User: How can a small protein grip a site that mixes greasy and aromatic side chains with charges and exposed backbone? The target is a GNAT family N-acetyltransferase from Glutamicibacter, and the binder is a 65-residue minibinder.

Target sequence: MNGTGNELAIERIDVQHEAAVQQLFQSNREYCVRVTGAPATADAAFKALSELPPGVDAQNKIDLGLWEGSELAVFADLILGWPHADTAHIGLLMVSTSAKSRGYGRRMHEEVLNLVAKHPQITRLRISIVQSNADLAEGFWQRMGYRNTGESFAYTAGTVQSTAHIWMRPVGRSTGAQGERSL

Starting binder: MTAREKQLEEYKELQKLAKSWGLNVKIYTDSDGSIKVKFSKEKFKKLTEEQKERIQDYLPVYKPI

This is the structural model for those sequences.
């Protein structure tokens, strides 16, 4: 964890932090509308902090928060060993609207890479990008080293009926030198 | 065909496949209207790695970006 001395801290979070995560979802109205067809529901944060893919043990869910003082600036949801044993899936990486353009998304992603590196069975990272949010999401994830795999699947949530596209990157141990300077 | 219809067809195929291995997959509608599946974690863990991977091929999406 690289949070000491800067007023920035990255920590594991859970349902005790529901209120802060709910504020984060509410600040990201455009994301919520693009992905679910509506602003965040009252249970959005609870679901994000408690839901797992079917068949996955709770110990494989890791939620991280980047705190700027008392404010939650970034939430990341990580599932280890899903959908395959060699894969870590990032379910969400959401930056507060007030904290955007400060490099916090990249900083959280670097923490995810550090965490995943402690699990040698994990060799690749995976995301899915919904077509209805693709123009907002793709640039950041391309810069983080992800590539579209060409796989896509039907996606529904709320009133949205769309397509989710699978992107992946390999896990790298030496990315810190290059990644630290390319923000 | 709509994304909802396509997703439901895929989940019904999963349900049939999983039943042949002793795993009952329930298809349900979540509170936000999305179609989801659930099944016994205990029975899922007892499947072979190949069977687990075939099931996961039907469940490729979780909380997209």
């Amino acid at each position: 964890m690289n949070g000491t001395g800067n007023e920035l801290a990255i920590e594991r979070i859970d349902v005790q932090h529901e209120a802060a995560v709910q504020q984060l979802f509410q600040s990201n109205r455009e994301y919520c509308v693009r992905v679910t067809g509506a602003p965040a529901t009252a249970d959005a944060a609870f679901k994000a902090l408690s839901e797992l893919p079917p068949g996955v043990d709770a110990q494989n869910k890791i939620d991280l928060g980047l705190w700027e003082g008392s404010e939650l600036a970034v939430f990341a949801d990580l599932i280890l060993g899903w959908p395959h044993a060699d894969t870590a899936h990032i379910g969400l990486l959401m930056v507060s609207t007030s904290a955007k353009s400060r490099g916090y998304g990249r900083r959280m992603h670097e923490e995810v890479l550090n965490l995943v590196a402690k699990h040698p069975q994990i060799t690749r990272l995976r995301i899915s990008i919904v077509q209805s949010n693709a123009d907002l999401a793709e640039g950041f994830w391309q810069r983080m080293g992800y590539r579209n795999t060409g796989e896509s699947f039907a996606y529904t949530a709320g009133t949205v009926q769309s397509t989710a596209h699978i992107w992946m990157r390999p896990v790298g141990r030496s990315t810190g030198a290059q990644g630290e300077r390319s923000l | 065909m709509t994304a909802r219809e396509k997703q439901l067809e895929e989940y019904k195929e999963l349900q049939k496949l999983a039943k042949s291995w002793g795993l009952n997959v329930k298809i349900y509608t979540d509170s936000d209207g999305s179609i989801k599946v659930k099944f016994s974690k205990e029975k899922f863990k007892k499947l072979t790695e190949e069977q687990k991977e075939r099931i996961q091929d039907y469940l490729p999406v979780y909380k997209p970006i």

Expert: It has to cover nonpolar surface while giving any polar group it buries a partner. Every structure and binding effect here is a model's prediction, presumably a reasonable guess, and none is measured. Mutations are always in the binder, and each candidate is compared with the incumbent, the best design so far.

User: What does D32N do, in a binder loop?

Expert: It is predicted to be damaging. Aspartate 32 makes a backbone-to-backbone hydrogen bond with target G158, whereas asparagine only grazes G158 and K47. The side chains are similar in shape, so the negative charge may help position this loop.

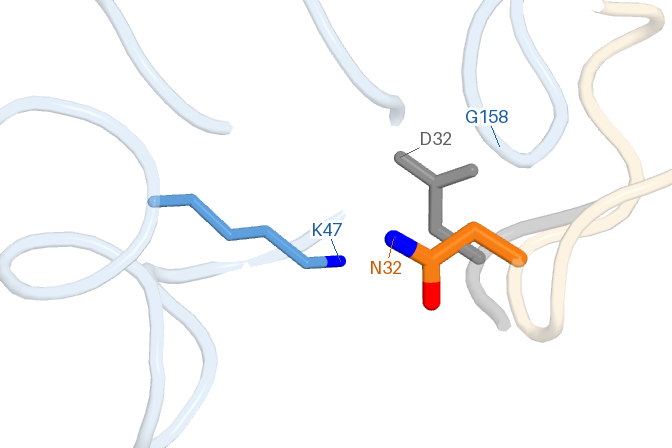
D32N near target K47 and G158, with the old side chain gray, the new one orange and target residues blue. Each close-up shows one of several predicted models, with close polar atoms joined by dashes; the text goes by what most predictions agree on, which may be fewer bonds.

User: What about V37F in the second strand, with L59F and I65L in the C-terminal tail?

Expert: The predicted loss is large. Both phenylalanines meet target P54 much as their predecessors do. Leucine 65 keeps the packing on target I127 and W141 and the backbone bonds to S128 and V130, adding L92. Binder K6 loses target A154, but these modest changes leave the size of the loss unexplained.

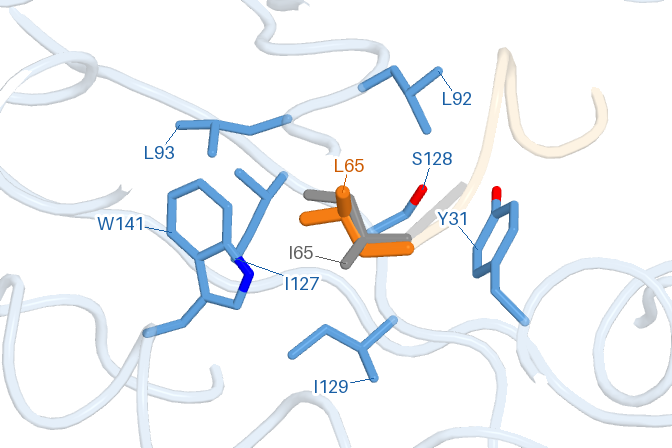
I65L among target L92, I127, S128 and W141.

User: And A3H in the first helix, with I35H in the second strand?

Expert: The modelled interface deteriorates. Histidine 3 reaches target A154 and S162 but gives up alanine's backbone hydrogen bond to Q161. Position 35 goes from brushing target T156 to having no stable partner. Binder R4 and K6 also lose contacts, so the helix may sit less well, though either mutation could be responsible.

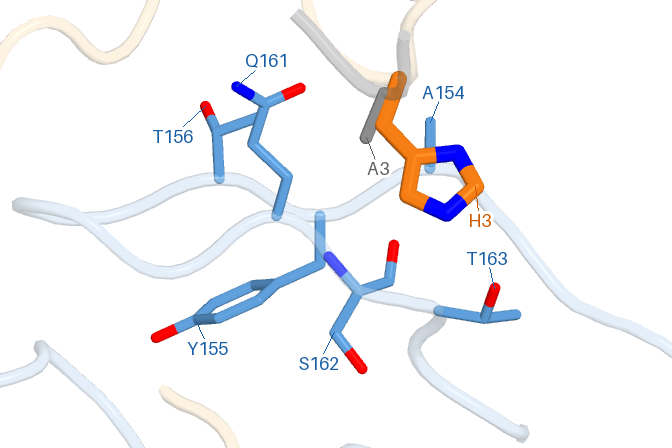
A3H beside target A154, Q161 and S162.

User: How do S34T and K36R in the second strand fare with P60L in the tail?

Expert: The calculation disfavors them. Threonine 34 adds a hydrogen bond to the target G158 backbone, and leucine 60 adds packing on target P83. However, arginine 36 loses lysine's salt bridge to target E51. That loss, or the removal of proline's rigidity, may outweigh the additions.

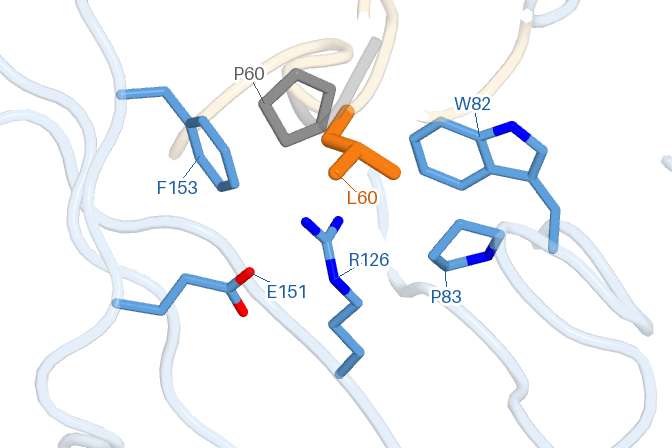
P60L near target P83, R126 and F153.

User: Suppose the loop mutation F39L is paired with P64K in the tail?

Expert: That is predicted to be severely damaging, and the binder can no longer be placed with confidence. In the incumbent, F39 rests on target P54 and G55, while P64 lies against V130 and Y155 and hydrogen-bonds to Y31 through its backbone. A flexible, charged lysine seems ill suited to that nonpolar patch, but its effect cannot be separated from that of F39L.

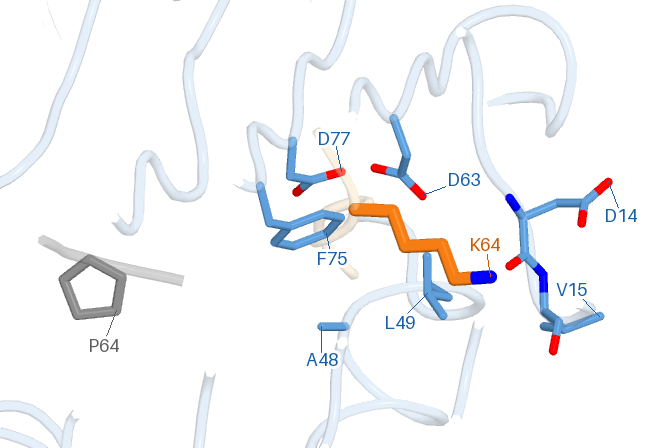
P64K, with the variant laid onto the earlier design's pose, near target A48, L49, F75 and D77.

User: What happens with Q7H, in the first helix?

Expert: The modelled interaction gets weaker. Histidine hydrogen-bonds to target T156 just as glutamine does, so the contacts offer no clear explanation.

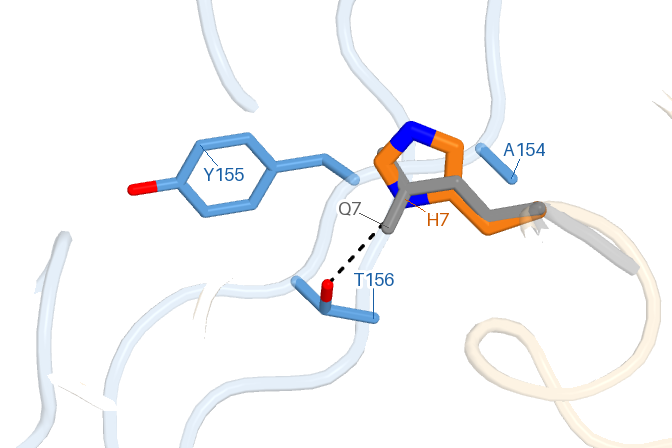
Q7H beside target A154, Y155 and T156.

User: And Q7E at the same position?

Expert: It is predicted to be advantageous, and becomes the incumbent. Glutamate keeps the bond to target T156, adds one to that residue's backbone, and lies against A154 and Y155. Binder R4 switches its hydrogen bond from target Q161 to T156. A carboxylate accepts hydrogen bonds through both oxygens, which plausibly suits this stretch better than an amide or a histidine ring.

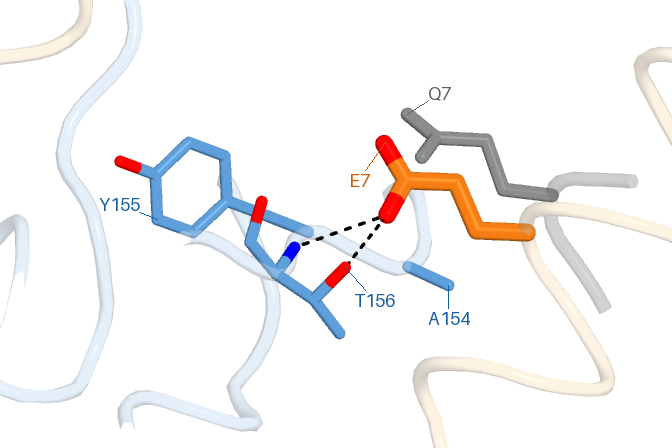
Q7E beside target A154, Y155 and T156.

User: What does Y62W do in the tail?

Expert: It brings a predicted loss. Tyrosine hydrogen-bonds to target K61, D77 and the E51 backbone. Tryptophan gives up those bonds and the packing on target I79 and G91, though it still covers E51, L52, P53 and W82. Binder K63 also loses its packing on E51, so the larger ring may fit awkwardly here.

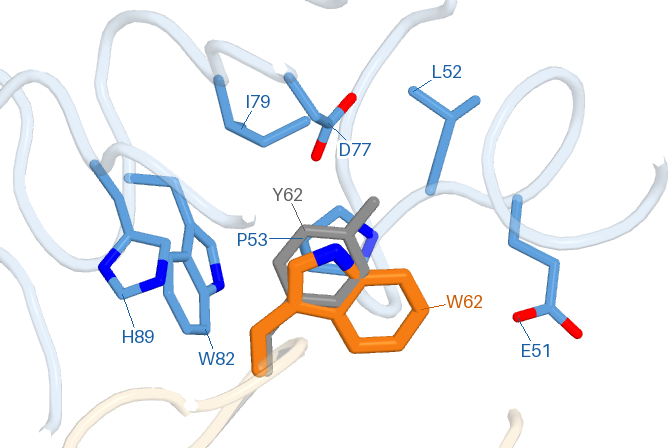
Y62W among target E51, L52, P53, D77, W82 and H89.

User: How about K45N and Q56N, in the second and third helices, with K63R in the tail?

Expert: The modelled interface improves, and all three are carried forward. Arginine 63 keeps the salt bridge to target E51 while reaching A48, L92 and the K47 backbone, as its broad, hydrogen-bonding tip might allow. Position 56 trades a bond to target W82 for one to the P83 backbone, and binder D57 gains a bond to target H84. Asparagine 45 gives up a salt bridge to target D57. The gain belongs to the set as a whole.

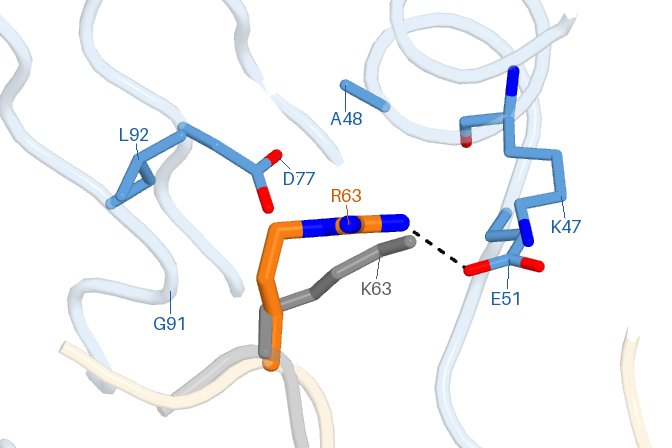
K63R near target K47, A48, E51 and L92.

User: What of E49Q in the third helix with V61P in the tail?

Expert: They are predicted to be tolerated, with little change, so the incumbent stays. Glutamine 49 just skims target A85, where glutamate has no stable contact. Proline 61 exchanges valine's packing on target Y155 for S128, F153 and A164. Binder P60 and G33 lose backbone bonds to target R126 and G158 respectively, which may offset the new packing.

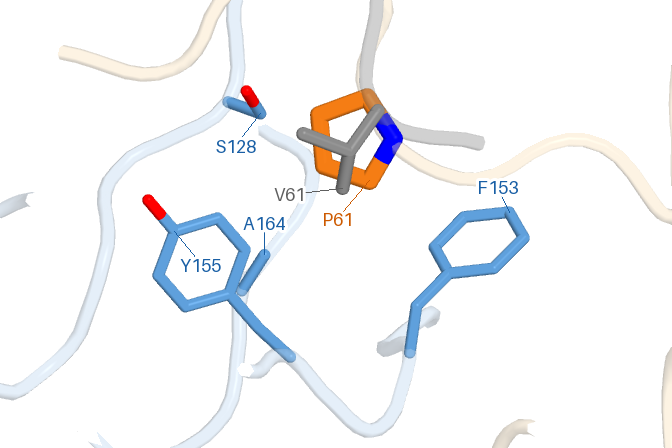
V61P near target S128, F153, Y155 and A164.

User: And D30S in the first strand, with N56S?

Expert: This pair is disfavored by the calculation. Serine 56 preserves asparagine's contacts with target P83. Serine 30 reduces a salt bridge with target K47 to a hydrogen bond, although it removes a negative charge near target E51. The binder's K36 salt bridge and D57 hydrogen bond also disappear, so a thinner polar network is a possible cause.

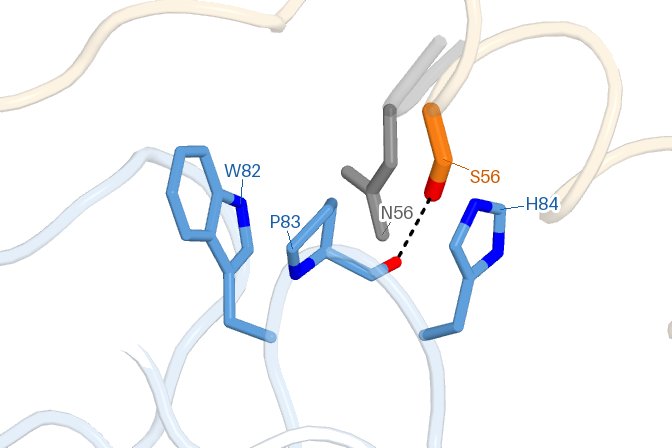
N56S beside target W82, P83 and H84.

User: Does E42K, in the second helix, change anything?

Expert: The modelled interaction is essentially unchanged, and the mutation is not kept. Neither side chain has a lasting target contact, which probably explains why reversing the charge is tolerated.

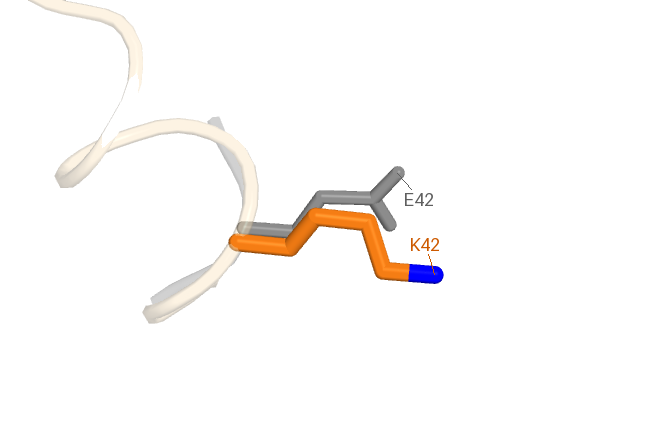
E42K, with no target residue close enough to be drawn.

User: What about K6M in the first helix together with D30W?

Expert: The modelled interface deteriorates sharply. Methionine 6, like lysine, only brushes target A154. Tryptophan 30 loses the salt bridge and packing with target K47 and finds no replacement, while binder G33, K36 and V61 also lose contacts. Both candidates that replace aspartate 30 fall behind, suggesting that its charge matters, though each carries another mutation.

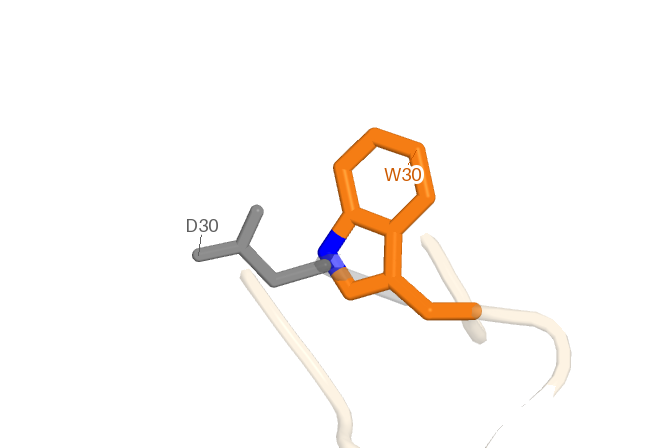
D30W, with the old binder laid onto the new pose and no target residue close enough to be drawn.

User: How does V61P fare alongside Y62L?

Expert: The pair gives a predicted gain and enters the incumbent. Proline 61 leaves target Y155 to sit against H89, S128 and F153. Leucine 62 covers target E51, L52 and P53 without any of tyrosine's hydrogen bonds, while binder R63 and I65 reach target F25 and I129. Those bonds are evidently dispensable here, and a compact side chain may let the tail settle in a way tryptophan does not. Y62L is never tried alone, so it may depend on the proline.

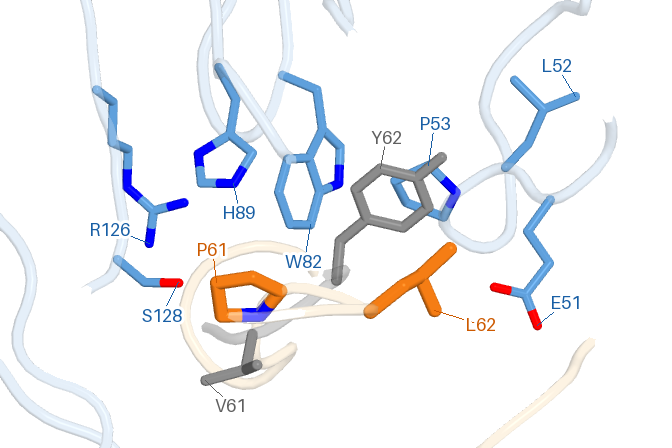
Y62L and V61P near target E51, L52, P53, H89 and S128.

User: What does F44S do, in the second helix?

Expert: It weakens the modelled interaction. Phenylalanine lies against target G55, which serine hardly reaches. Glycine leaves its backbone exposed, and a broad ring probably covers that surface better than a small polar group.

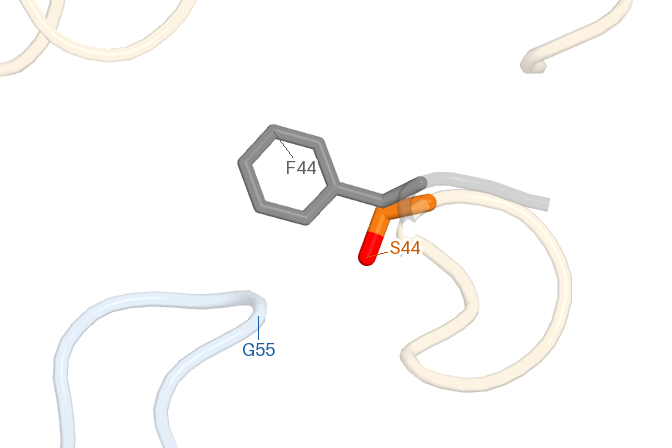
F44S beside target G55.

User: And D32H with V37L?

Expert: They produce a large predicted loss. Histidine 32 touches target T156 but loses the backbone bond to G158, and leucine 37 loses valine's faint contact with target P54. Binder A3 and R4 also let go of target Q161 and T156. This echoes D32N, although V37L may contribute.

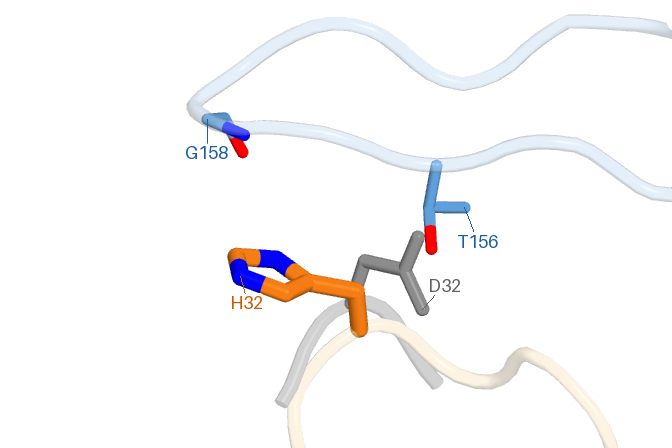
D32H near target T156 and G158, with the old binder laid onto the new pose.

User: What about V37A with Y58K, in the third helix?

Expert: The calculation favors them, and both are kept. Before and after, position 37 only grazes target P54, and position 58 only grazes F153. The changes lie elsewhere: binder E10 gains packing and a hydrogen bond at target A154, and I65 exchanges target I129 for L92. The binder may settle slightly differently, but the mutated residues' own contacts do not explain the gain.

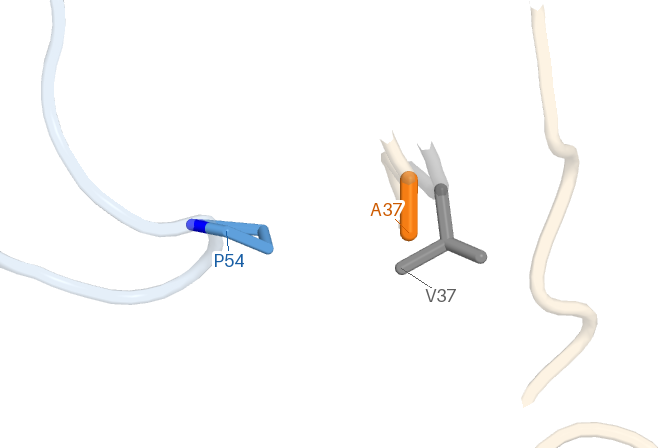
V37A near target P54.

User: How does A3Q with I65L compare?

Expert: It is predicted to be about neutral, so the incumbent stands. Glutamine 3 adds hydrogen bonds to target Q161, S162 and T163. Leucine 65 keeps isoleucine's contacts and adds packing on target S128 and I129. Extra contacts therefore need not strengthen predicted binding. The result also hints that the phenylalanines drive the loss in the earlier I65L candidate, though the background differs.

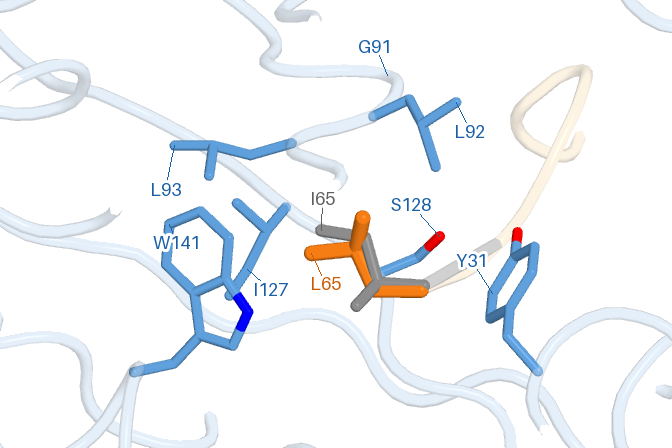
I65L among target L92, I127, S128 and W141.

User: Which design comes out best overall?

Expert: The one carrying Q7E, V37A, K45N, Q56N, Y58K, V61P, Y62L and K63R. The calculation strongly favors it over the start, and its interface is predicted with confidence.

Final binder: MTAREKELEEYKELQKLAKSWGLNVKIYTDSDGSIKAKFSKEKFNKLTEEQKERINDKLPPLRPI

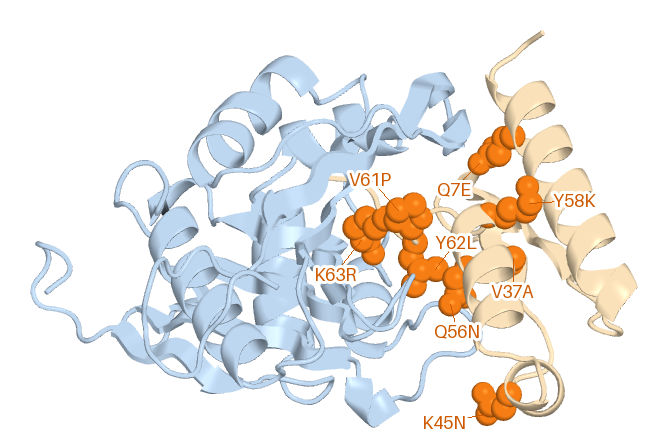
The whole final complex, with the target pale blue, the binder pale orange and side chains that differ from the start as orange spheres.

User: So what does this target want from a binder?

Expert: The predictions favor a compact, largely nonpolar tail. Binder prolines 60 and 61 sit on target F153, leucine 62 covers E51 to P53, and arginine 63 lies against F25 and L92. Proline 64 meets target V35, V130 and Y155. Isoleucine 65, for which leucine appears acceptable, fits against target L92, I127 and W141 while its backbone pairs with S128 and V130.

Around the tail, they favor well-placed carboxylates: glutamate 7 at target T156, aspartate 30 at K47, and aspartate 32 in the loop that meets G158. Binder phenylalanines 39 and 44 cover target P54 and G55, and asparagine 56 bonds to the P83 backbone.

They disfavor histidine at 7, asparagine at 32, serine at 44 and tryptophan at 62. Candidates that enlarge position 37, replace aspartate 30 or put lysine at 64 also fare poorly in the calculation, though those warnings rest on combined mutations.